# Side-chain changes in a minibinder against a DUF551 domain-containing protein

The target was a DUF551 domain-containing protein, of which the sequence used may represent a single domain. Its binding site was mostly helical, with contributions from loops, and mixed aromatic and aliphatic side chains with polar and charged ones.

Target sequence: MNEEHGRIFREAWIAGVKAHYPGEPKPGYISPWEDTPEWEREAASAVYGQVTDFLTVSGGSASRLTREQKGRFVSLCWIAQIYQHIPDPKPSYVTDWSEQPEWQRETNCEVFEAIERQA

The starting binder, of 72 residues: MSEKEEKKEKKRISLVLIVFSLKDRPPTLKEVIKLIELVSDKEKAKRMIGAAKTKEELAGIMIKIAIEEKKK

Backbone model:
């Protein structure tokens, strides 16, 4: 696991939740990296790597993605990580993009953008 | 460009096209078949794909497979 990459992912997620969540976020949504479960830290690092690898292999073509497409990319990668670590996840952990609340979709978009800025 | 380099470049392009296609919509059967044709460990890819429970999970699994194969 690349800890630095996972931290960037987690910090971008926390910032998005703080910016967009319509009320008091659940403590687990914004818990710091050090309090995040090991499986979740591994997942964050993996999704960071999937985004950066995609940016590299696309050879700049990723600039043609819309902001929504970037957010959906993060969501798809995250859902696959959830199923890898949790055999029967709660439906709320694996909500389809079209059913995600606006705060969650916006946060996923900002996570992609934060990783893109690091690349 | 050697024949080996051309084949590697075609594989790279095909893998990127699959990932781009999945950004907007669920995977098609054609895309699943194409991905399996492109990977070096086809049985592992089939097991991972066959284990997917939803179309969103399948899309994420295919993205992971494509990116990992491209890095080889």
């Amino acid at each position: 696991m690349n800890e630095e990459h996972g931290r960037i992912f987690r910090e971008a997620w926390i910032a998005g939740v703080k910016a967009h969540y319509p009320g008091e976020p659940k403590p687990g949504y914004i818990s710091p990296w050090e309090d995040t479960p090991e499986w979740e830290r591994e997942a964050a690092s993996a999704v960071y790597g999937q985004v950066t690898d995609f940016l590299t292999v696309s050879g700049g073509s990723a600039s043609r993605l819309t902001r929504e497409q970037k957010g959906r990319f993060v969501s798809l990668c995250w859902i696959a990580q959830i199923y890898q670590h949790i055999p029967d996840p709660k439906p709320s952990y694996v909500t389809d993009w079209s059913e995600q609340p606006e705060w969650q979709r916006e946060t996923n978009c900002e996570v992609f953008e934060a990783i893109e800025r690091q690349a | 460009m050697s024949e080996k380099e051309e084949k590697k470049e075609k594989k790279r392009i095909s893998l990127v096209l699959i990932v781009f296609s999945l950004k907007d919509r669920p995977p098609t059967l054609k895309e699943v078949i194409k991905l399996i044709e492109l990977v070096s460990d086809k049985e592992k890819a089939k097991r991972m794909i066959g284990a997917a429970k939803t179309k969103e999970e399948l899309a994420g699994i295919m993205i992971k497979i494509a990116i990992e194969e491209k890095k080889k």

All structures and outcomes described here were computed, and none was tested by experiment. Each mutant was made from the running best, initially the starting binder, and compared with it.

## 1. V16T

Against the target, V16T gave a predicted loss in affinity. Val16, in binder helix 1, had only grazed the target's Val57 and Ser58, and the mutant could not be placed reliably. Threonine is similar in size but carries a hydroxyl, suggesting that polarity was unwelcome here.

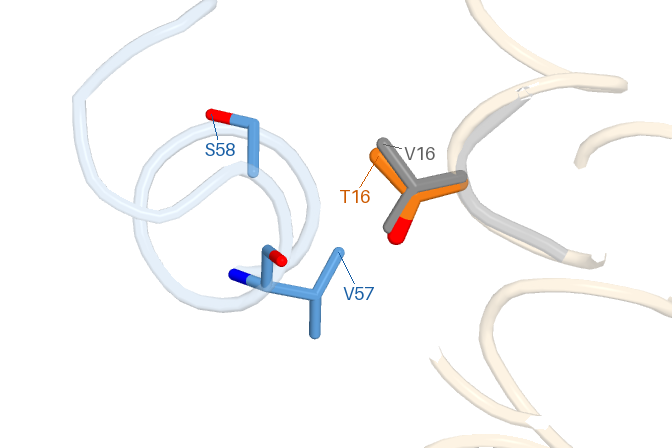
V16T laid onto the earlier pose, with the old side chain gray, the new one orange, and target residues Val57 and Ser58 blue. Each close-up shows one of several predicted models, with close polar atoms joined by dashes; some don't hold up in repeat predictions, and the text doesn't count them.

## 2. I63S

The modelled interface after I63S was plausibly less stable. Ile63, in binder helix 4, had rested against the target's Phe73 and Leu76. No dependable pose emerged with serine, which was probably too small and polar to cover this hydrophobic patch.

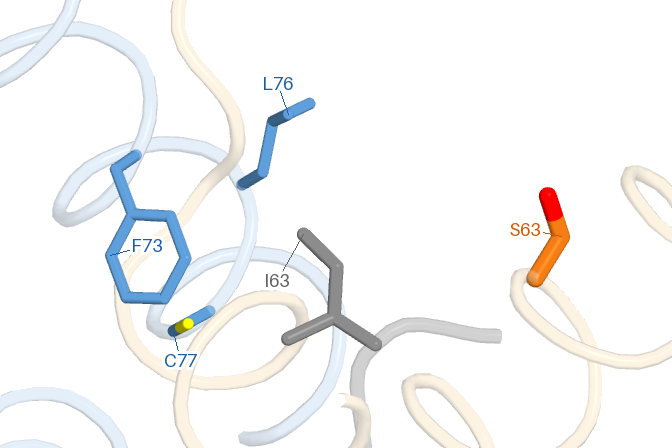
I63S laid onto the earlier pose, with target residues Phe73, Leu76 and Cys77.

## 3. E57I

The E57I change was predicted to weaken the interaction with the target. Glu57, in binder helix 4, had lain against the target's Tyr83, whereas the mutant's placement was uncertain. A branched hydrocarbon might seem a natural partner for an aromatic ring, but this position may have preferred a polar or acidic group.

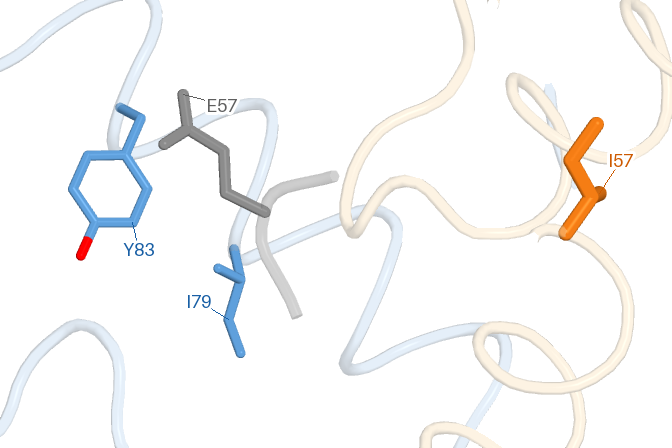
E57I laid onto the earlier pose, with target residues Ile79 and Tyr83.

## 4. K70M

Bearing K70M, the binder was predicted to bind more strongly, and it became the running best. Lys70, in binder helix 4, had contacted the target's Val57; methionine kept that contact and also reached Phe54. Its flexible, uncharged side chain probably suited these nonpolar partners better.

Elsewhere, the binder's Val19 and Thr54 gained contacts with the target's Phe73 and Tyr83, respectively. Hydrogen bonds were lost from binder Glu56 to the target's Trp97 backbone and from binder Lys64 to the target's Gln84.

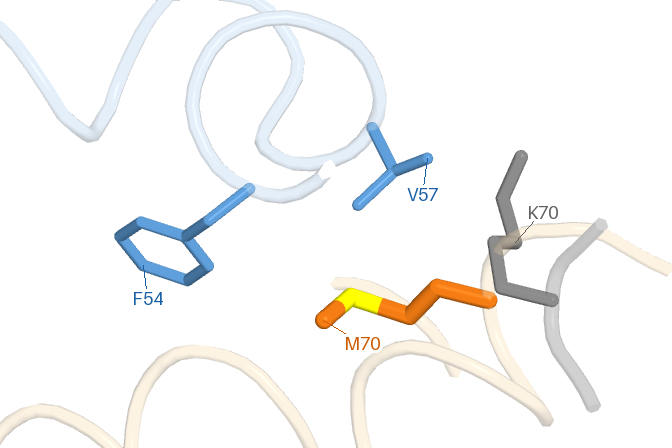
K70M with target residues Phe54 and Val57.

## 5. I67N

When binding was computed for I67N, the result was a large loss relative to the running best. Ile67, in binder helix 4, had nestled against the target's Gln50, Asp53 and Phe54, and the mutant had no trustworthy pose. An amide is costly to bury without hydrogen-bond partners, so asparagine was probably a poor neighbour for the phenyl ring.

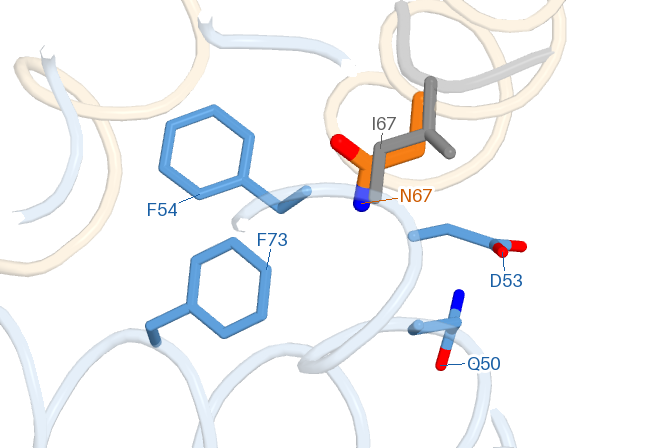
I67N laid onto the earlier pose, with target residues Gln50, Asp53, Phe54 and Phe73.

## 6. V16R

The V16R mutant was a weaker predicted binder than the running best. By this stage, binder Val16 lay against the target's Phe54 and Ser58. Arginine kept the Ser58 contact and hydrogen-bonded to the target's Val57 backbone, but no longer met Phe54. Binder Glu56 also recovered its bond to the target's Trp97 backbone. The added hydrogen bonds apparently did not compensate for replacing a nonpolar side chain, in keeping with V16T.

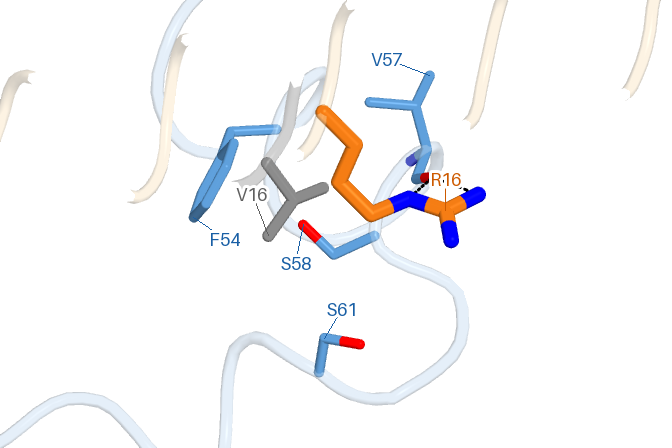
V16R with target residues Phe54, Val57, Ser58 and Ser61.

## 7. K64D

Assessed against the target, K64D showed a large loss in predicted affinity. Lys64, in binder helix 4, had only brushed the target's Gln50 and Gln84, and the mutant could not be positioned with confidence. Such slight contacts did not explain the loss; charge reversal or aspartate's low helix propensity may have contributed.

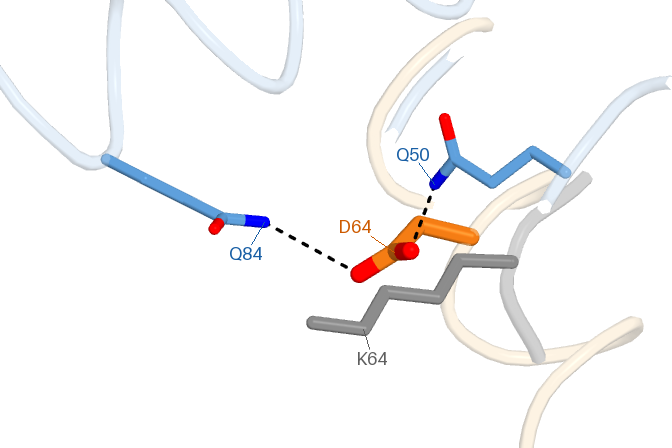
K64D with target residues Gln50 and Gln84.

## 8. V19I and D24L

After V19I and D24L together, the computed interface was plausibly less stable. In binder helix 1, Ile19 retained valine's contacts with the target's Phe54 and Phe73. Binder Asp24 had lain against the target's Trp97 and Ser98, whereas leucine met Leu76 instead. Either extra bulk at position 19 or removal of the carboxylate at 24 could have been responsible.

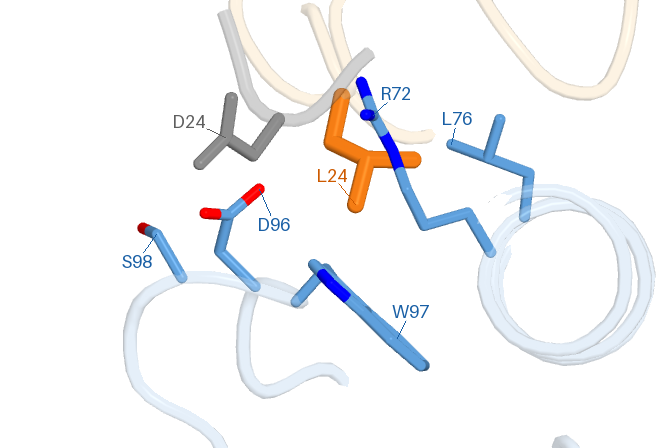
D24L with target residues Arg72, Leu76, Asp96, Trp97 and Ser98.

## 9. L17D

The L17D change was predicted to strengthen the interaction greatly, and it was carried forward alongside K70M. Neither leucine nor aspartate at this position in binder helix 1 contacted the target consistently, although binder Glu56 regained its hydrogen bond to the target's Trp97 backbone. That bond had also returned with V16R, so the contacts did not account for the gain. An indirect effect on the binder's conformation or charge was possible.

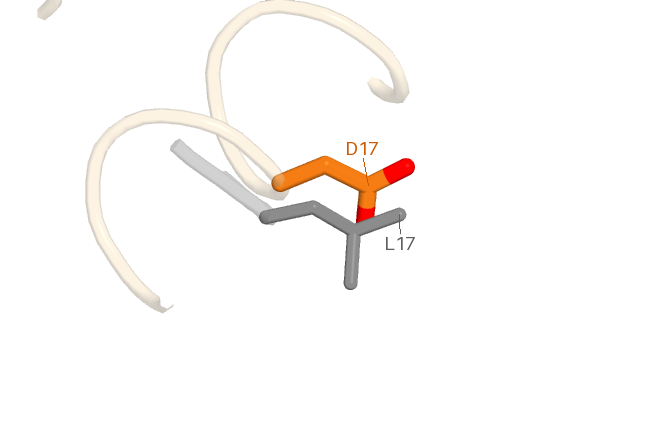
L17D, with no target residue near enough to be drawn.

## 10. D24N and E57D

For D24N with E57D, modelled binding fell far below that of the running best. Binder Asp24, which by now hydrogen-bonded to the target's Gln69, gave way to an asparagine without a persistent partner. Binder Asp57 stayed against the target's Tyr83, as glutamate had.

In binder helix 1, Val16 also lost the target's Ser58, and Lys23 lost Leu65 and Phe73, while in helix 4 Lys71 gained the target's Val57. This suggested that helix 1 had loosened, although neither change was tested alone.

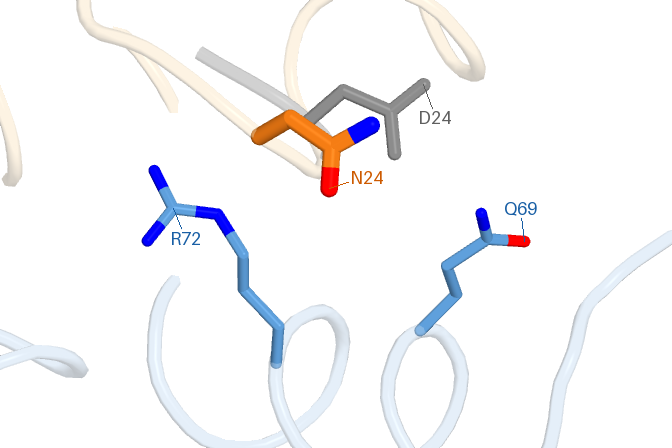
D24N with target residues Gln69 and Arg72.

## 11. F20R

The F20R mutant was predicted to be a far weaker binder than the running best. Phe20, in binder helix 1, had sat among the target's Phe54, Ser61, Arg64 and Leu65. Arginine contacted Arg64, Leu65 and Gln69, with backbone-mediated hydrogen bonds to Arg64 and Gln69, but brought its positive charge close to that of Arg64. Repulsion and the loss of the nonpolar ring probably outweighed those bonds. Nearby contacts also shifted, with binder Lys23 losing the target's Leu65 and Gln69.

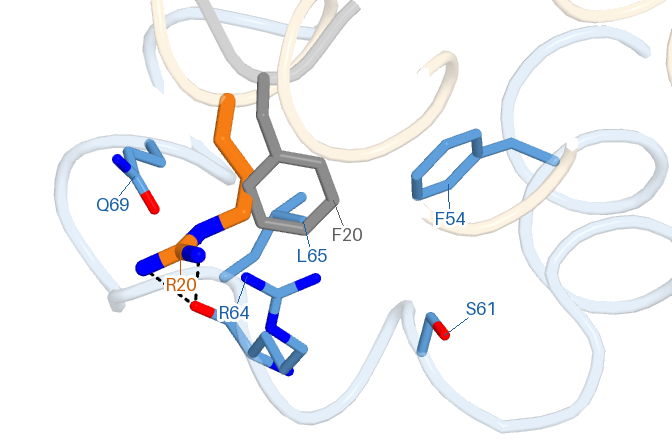
F20R with target residues Phe54, Ser61, Arg64, Leu65 and Gln69.

## 12. V19F and E56Y

Against the target, V19F with E56Y produced a large predicted loss in affinity. Binder Val19 had contacted the target's Phe54 and Phe73. Glu56, in binder helix 4, had formed a salt bridge with the target's Arg72, bonded to the Trp97 backbone and lain against Leu76, Ile79 and the like-charged Asp96. No reliable pose was obtained for the mutant. Either new ring might have crowded the interface, and tyrosine could not supply the salt bridge, but these effects could not be separated.

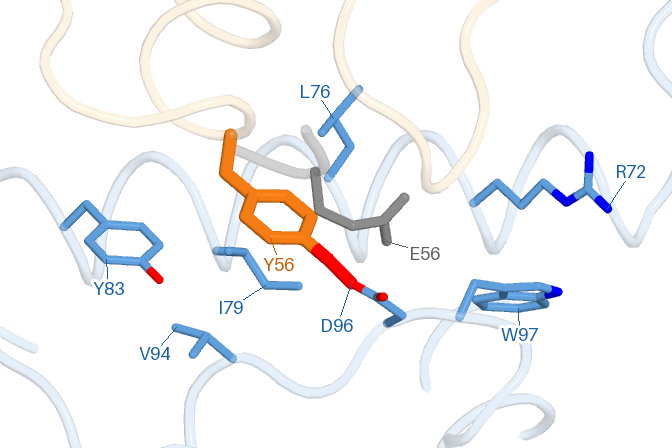
E56Y with target residues including Arg72, Leu76, Ile79, Asp96 and Trp97.

## 13. R12S

The predicted interface after R12S was plausibly as stable as before, and the change was not retained. Arg12, in binder helix 1, had hydrogen-bonded to the target's Ser58 backbone, while serine made no lasting contact. That bond therefore seemed dispensable, perhaps because water could replace it.

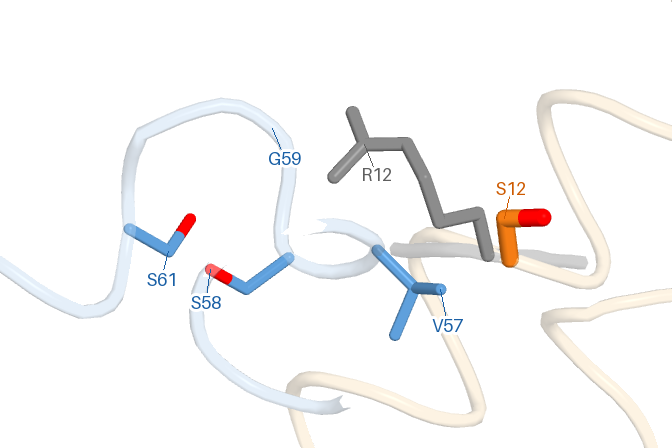
R12S with target residues Val57, Ser58, Gly59 and Ser61.

## 14. K23L and E57D

Together, K23L and E57D greatly strengthened the predicted interaction, and both entered the running best. Lys23, in binder helix 1, had contacted the target's Leu65, Gln69 and Phe73, with a backbone hydrogen bond to Arg72. Leucine lay against Gln69, Arg72 and Phe73 without that bond, and binder Asp57 kept the contact with the target's Tyr83. Binder Phe20 exchanged the target's Phe54 for Gln69, and binder Lys53 lost its bond to the target's Pro87 backbone.

Leucine plausibly suited the target's Phe73 while removing a positive charge near Arg72. However, E57D was never tested alone, so the gain belonged to the pair.

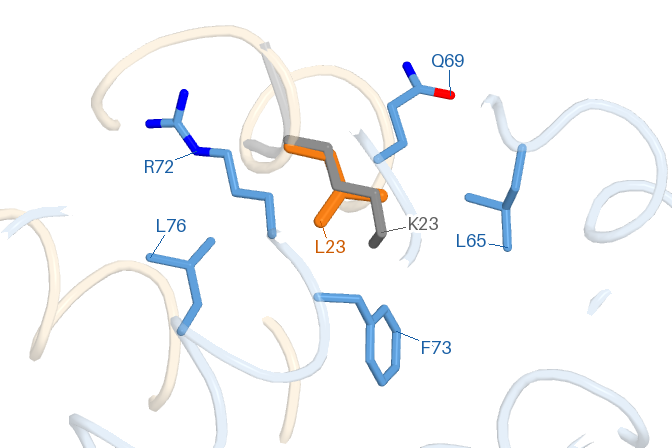
K23L with target residues Leu65, Gln69, Arg72, Phe73 and Leu76.

## 15. F20M and I63V

Bearing F20M and I63V, the binder was expected to bind with about unchanged strength, and the running best stood. Binder Phe20 had contacted the target's Ser61, Arg64, Leu65 and Gln69, of which methionine kept only Leu65. Binder Val63 kept the target's Phe73 but lost Leu76. Set beside F20R and I63S, this suggested that nonpolar character mattered more than exact size at these positions.

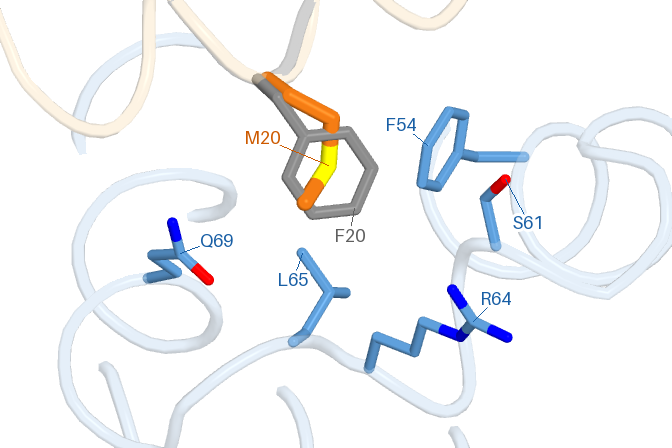
F20M with target residues Phe54, Ser61, Arg64, Leu65 and Gln69.

## 16. R12K and V16I

When binding was modelled for R12K with V16I, the result was approximate parity with the running best, and neither change was kept. At binder position 12, arginine had skimmed the target's Val57, Ser58 and Gly59, and lysine skimmed only Val57. Binder Ile16 preserved valine's contact with the target's Ser58 and added Ser61. Unlike threonine and arginine, isoleucine kept this position nonpolar, which may explain why it was tolerated.

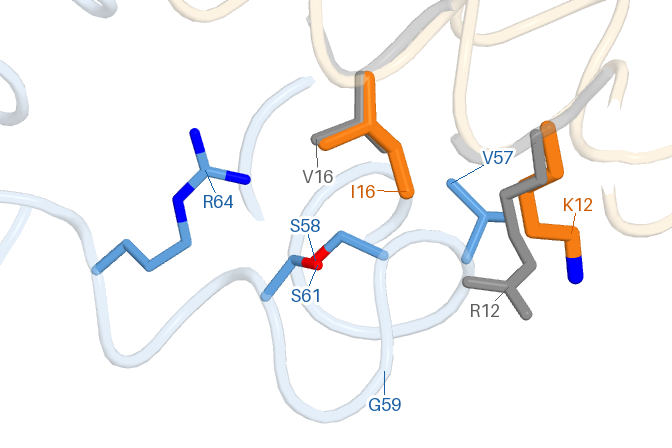
V16I and R12K with target residues Val57, Ser58, Gly59, Ser61 and Arg64.

## The final design and the target's preferences

The best design overall was mutant 14, which carried L17D, K23L, E57D and K70M. Its interface was modelled with confidence, and its predicted binding was far better than that of the starting binder.

Final sequence: MSEKEEKKEKKRISLVDIVFSLLDRPPTLKEVIKLIELVSDKEKAKRMIGAAKTKEDLAGIMIKIAIEEMKK

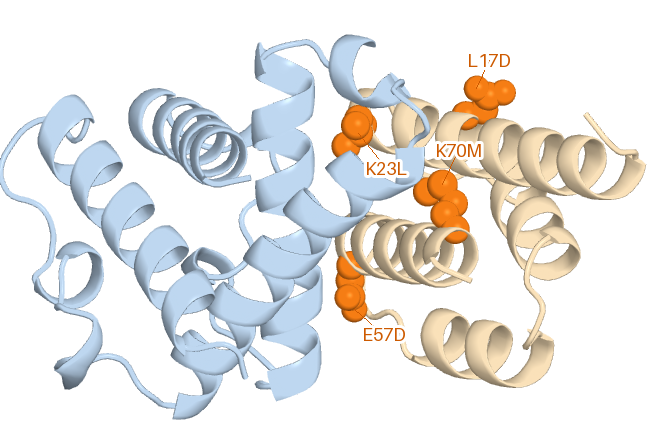
The whole final complex, with the target pale blue, the binder pale orange, and side chains that differ from the start as orange spheres.

The predictions favored a nonpolar face on binder helices 1 and 4, covering the target's Phe54, Val57, Leu65, Phe73 and Leu76. The binder's Val19, Phe20, Leu23, Ala59, Ile63, Ile67 and Met70 supplied it, with a small aliphatic residue alongside at position 16. Methionine at 20 and valine at 63 were tolerated together, and position 12 was permissive.

Around this face, the favored binder placed Asp24 in a hydrogen bond with the target's Gln69, Glu56 at the target's Trp97 backbone, Asp57 against the target's Tyr83, and the untested Lys71 in a salt bridge with the target's Asp53. Aspartate was also strongly preferred to leucine at binder position 17, despite lacking a steady contact.

The predictions argued against polar or charged replacements at binder positions 16, 20, 63 and 67, especially a positive charge beside the target's Arg64, and against isoleucine at 57 or aspartate at 64. Enlarging the binder's Val19 or replacing its acids at 24 and 56 also appeared unfavorable, although that evidence came only from paired changes.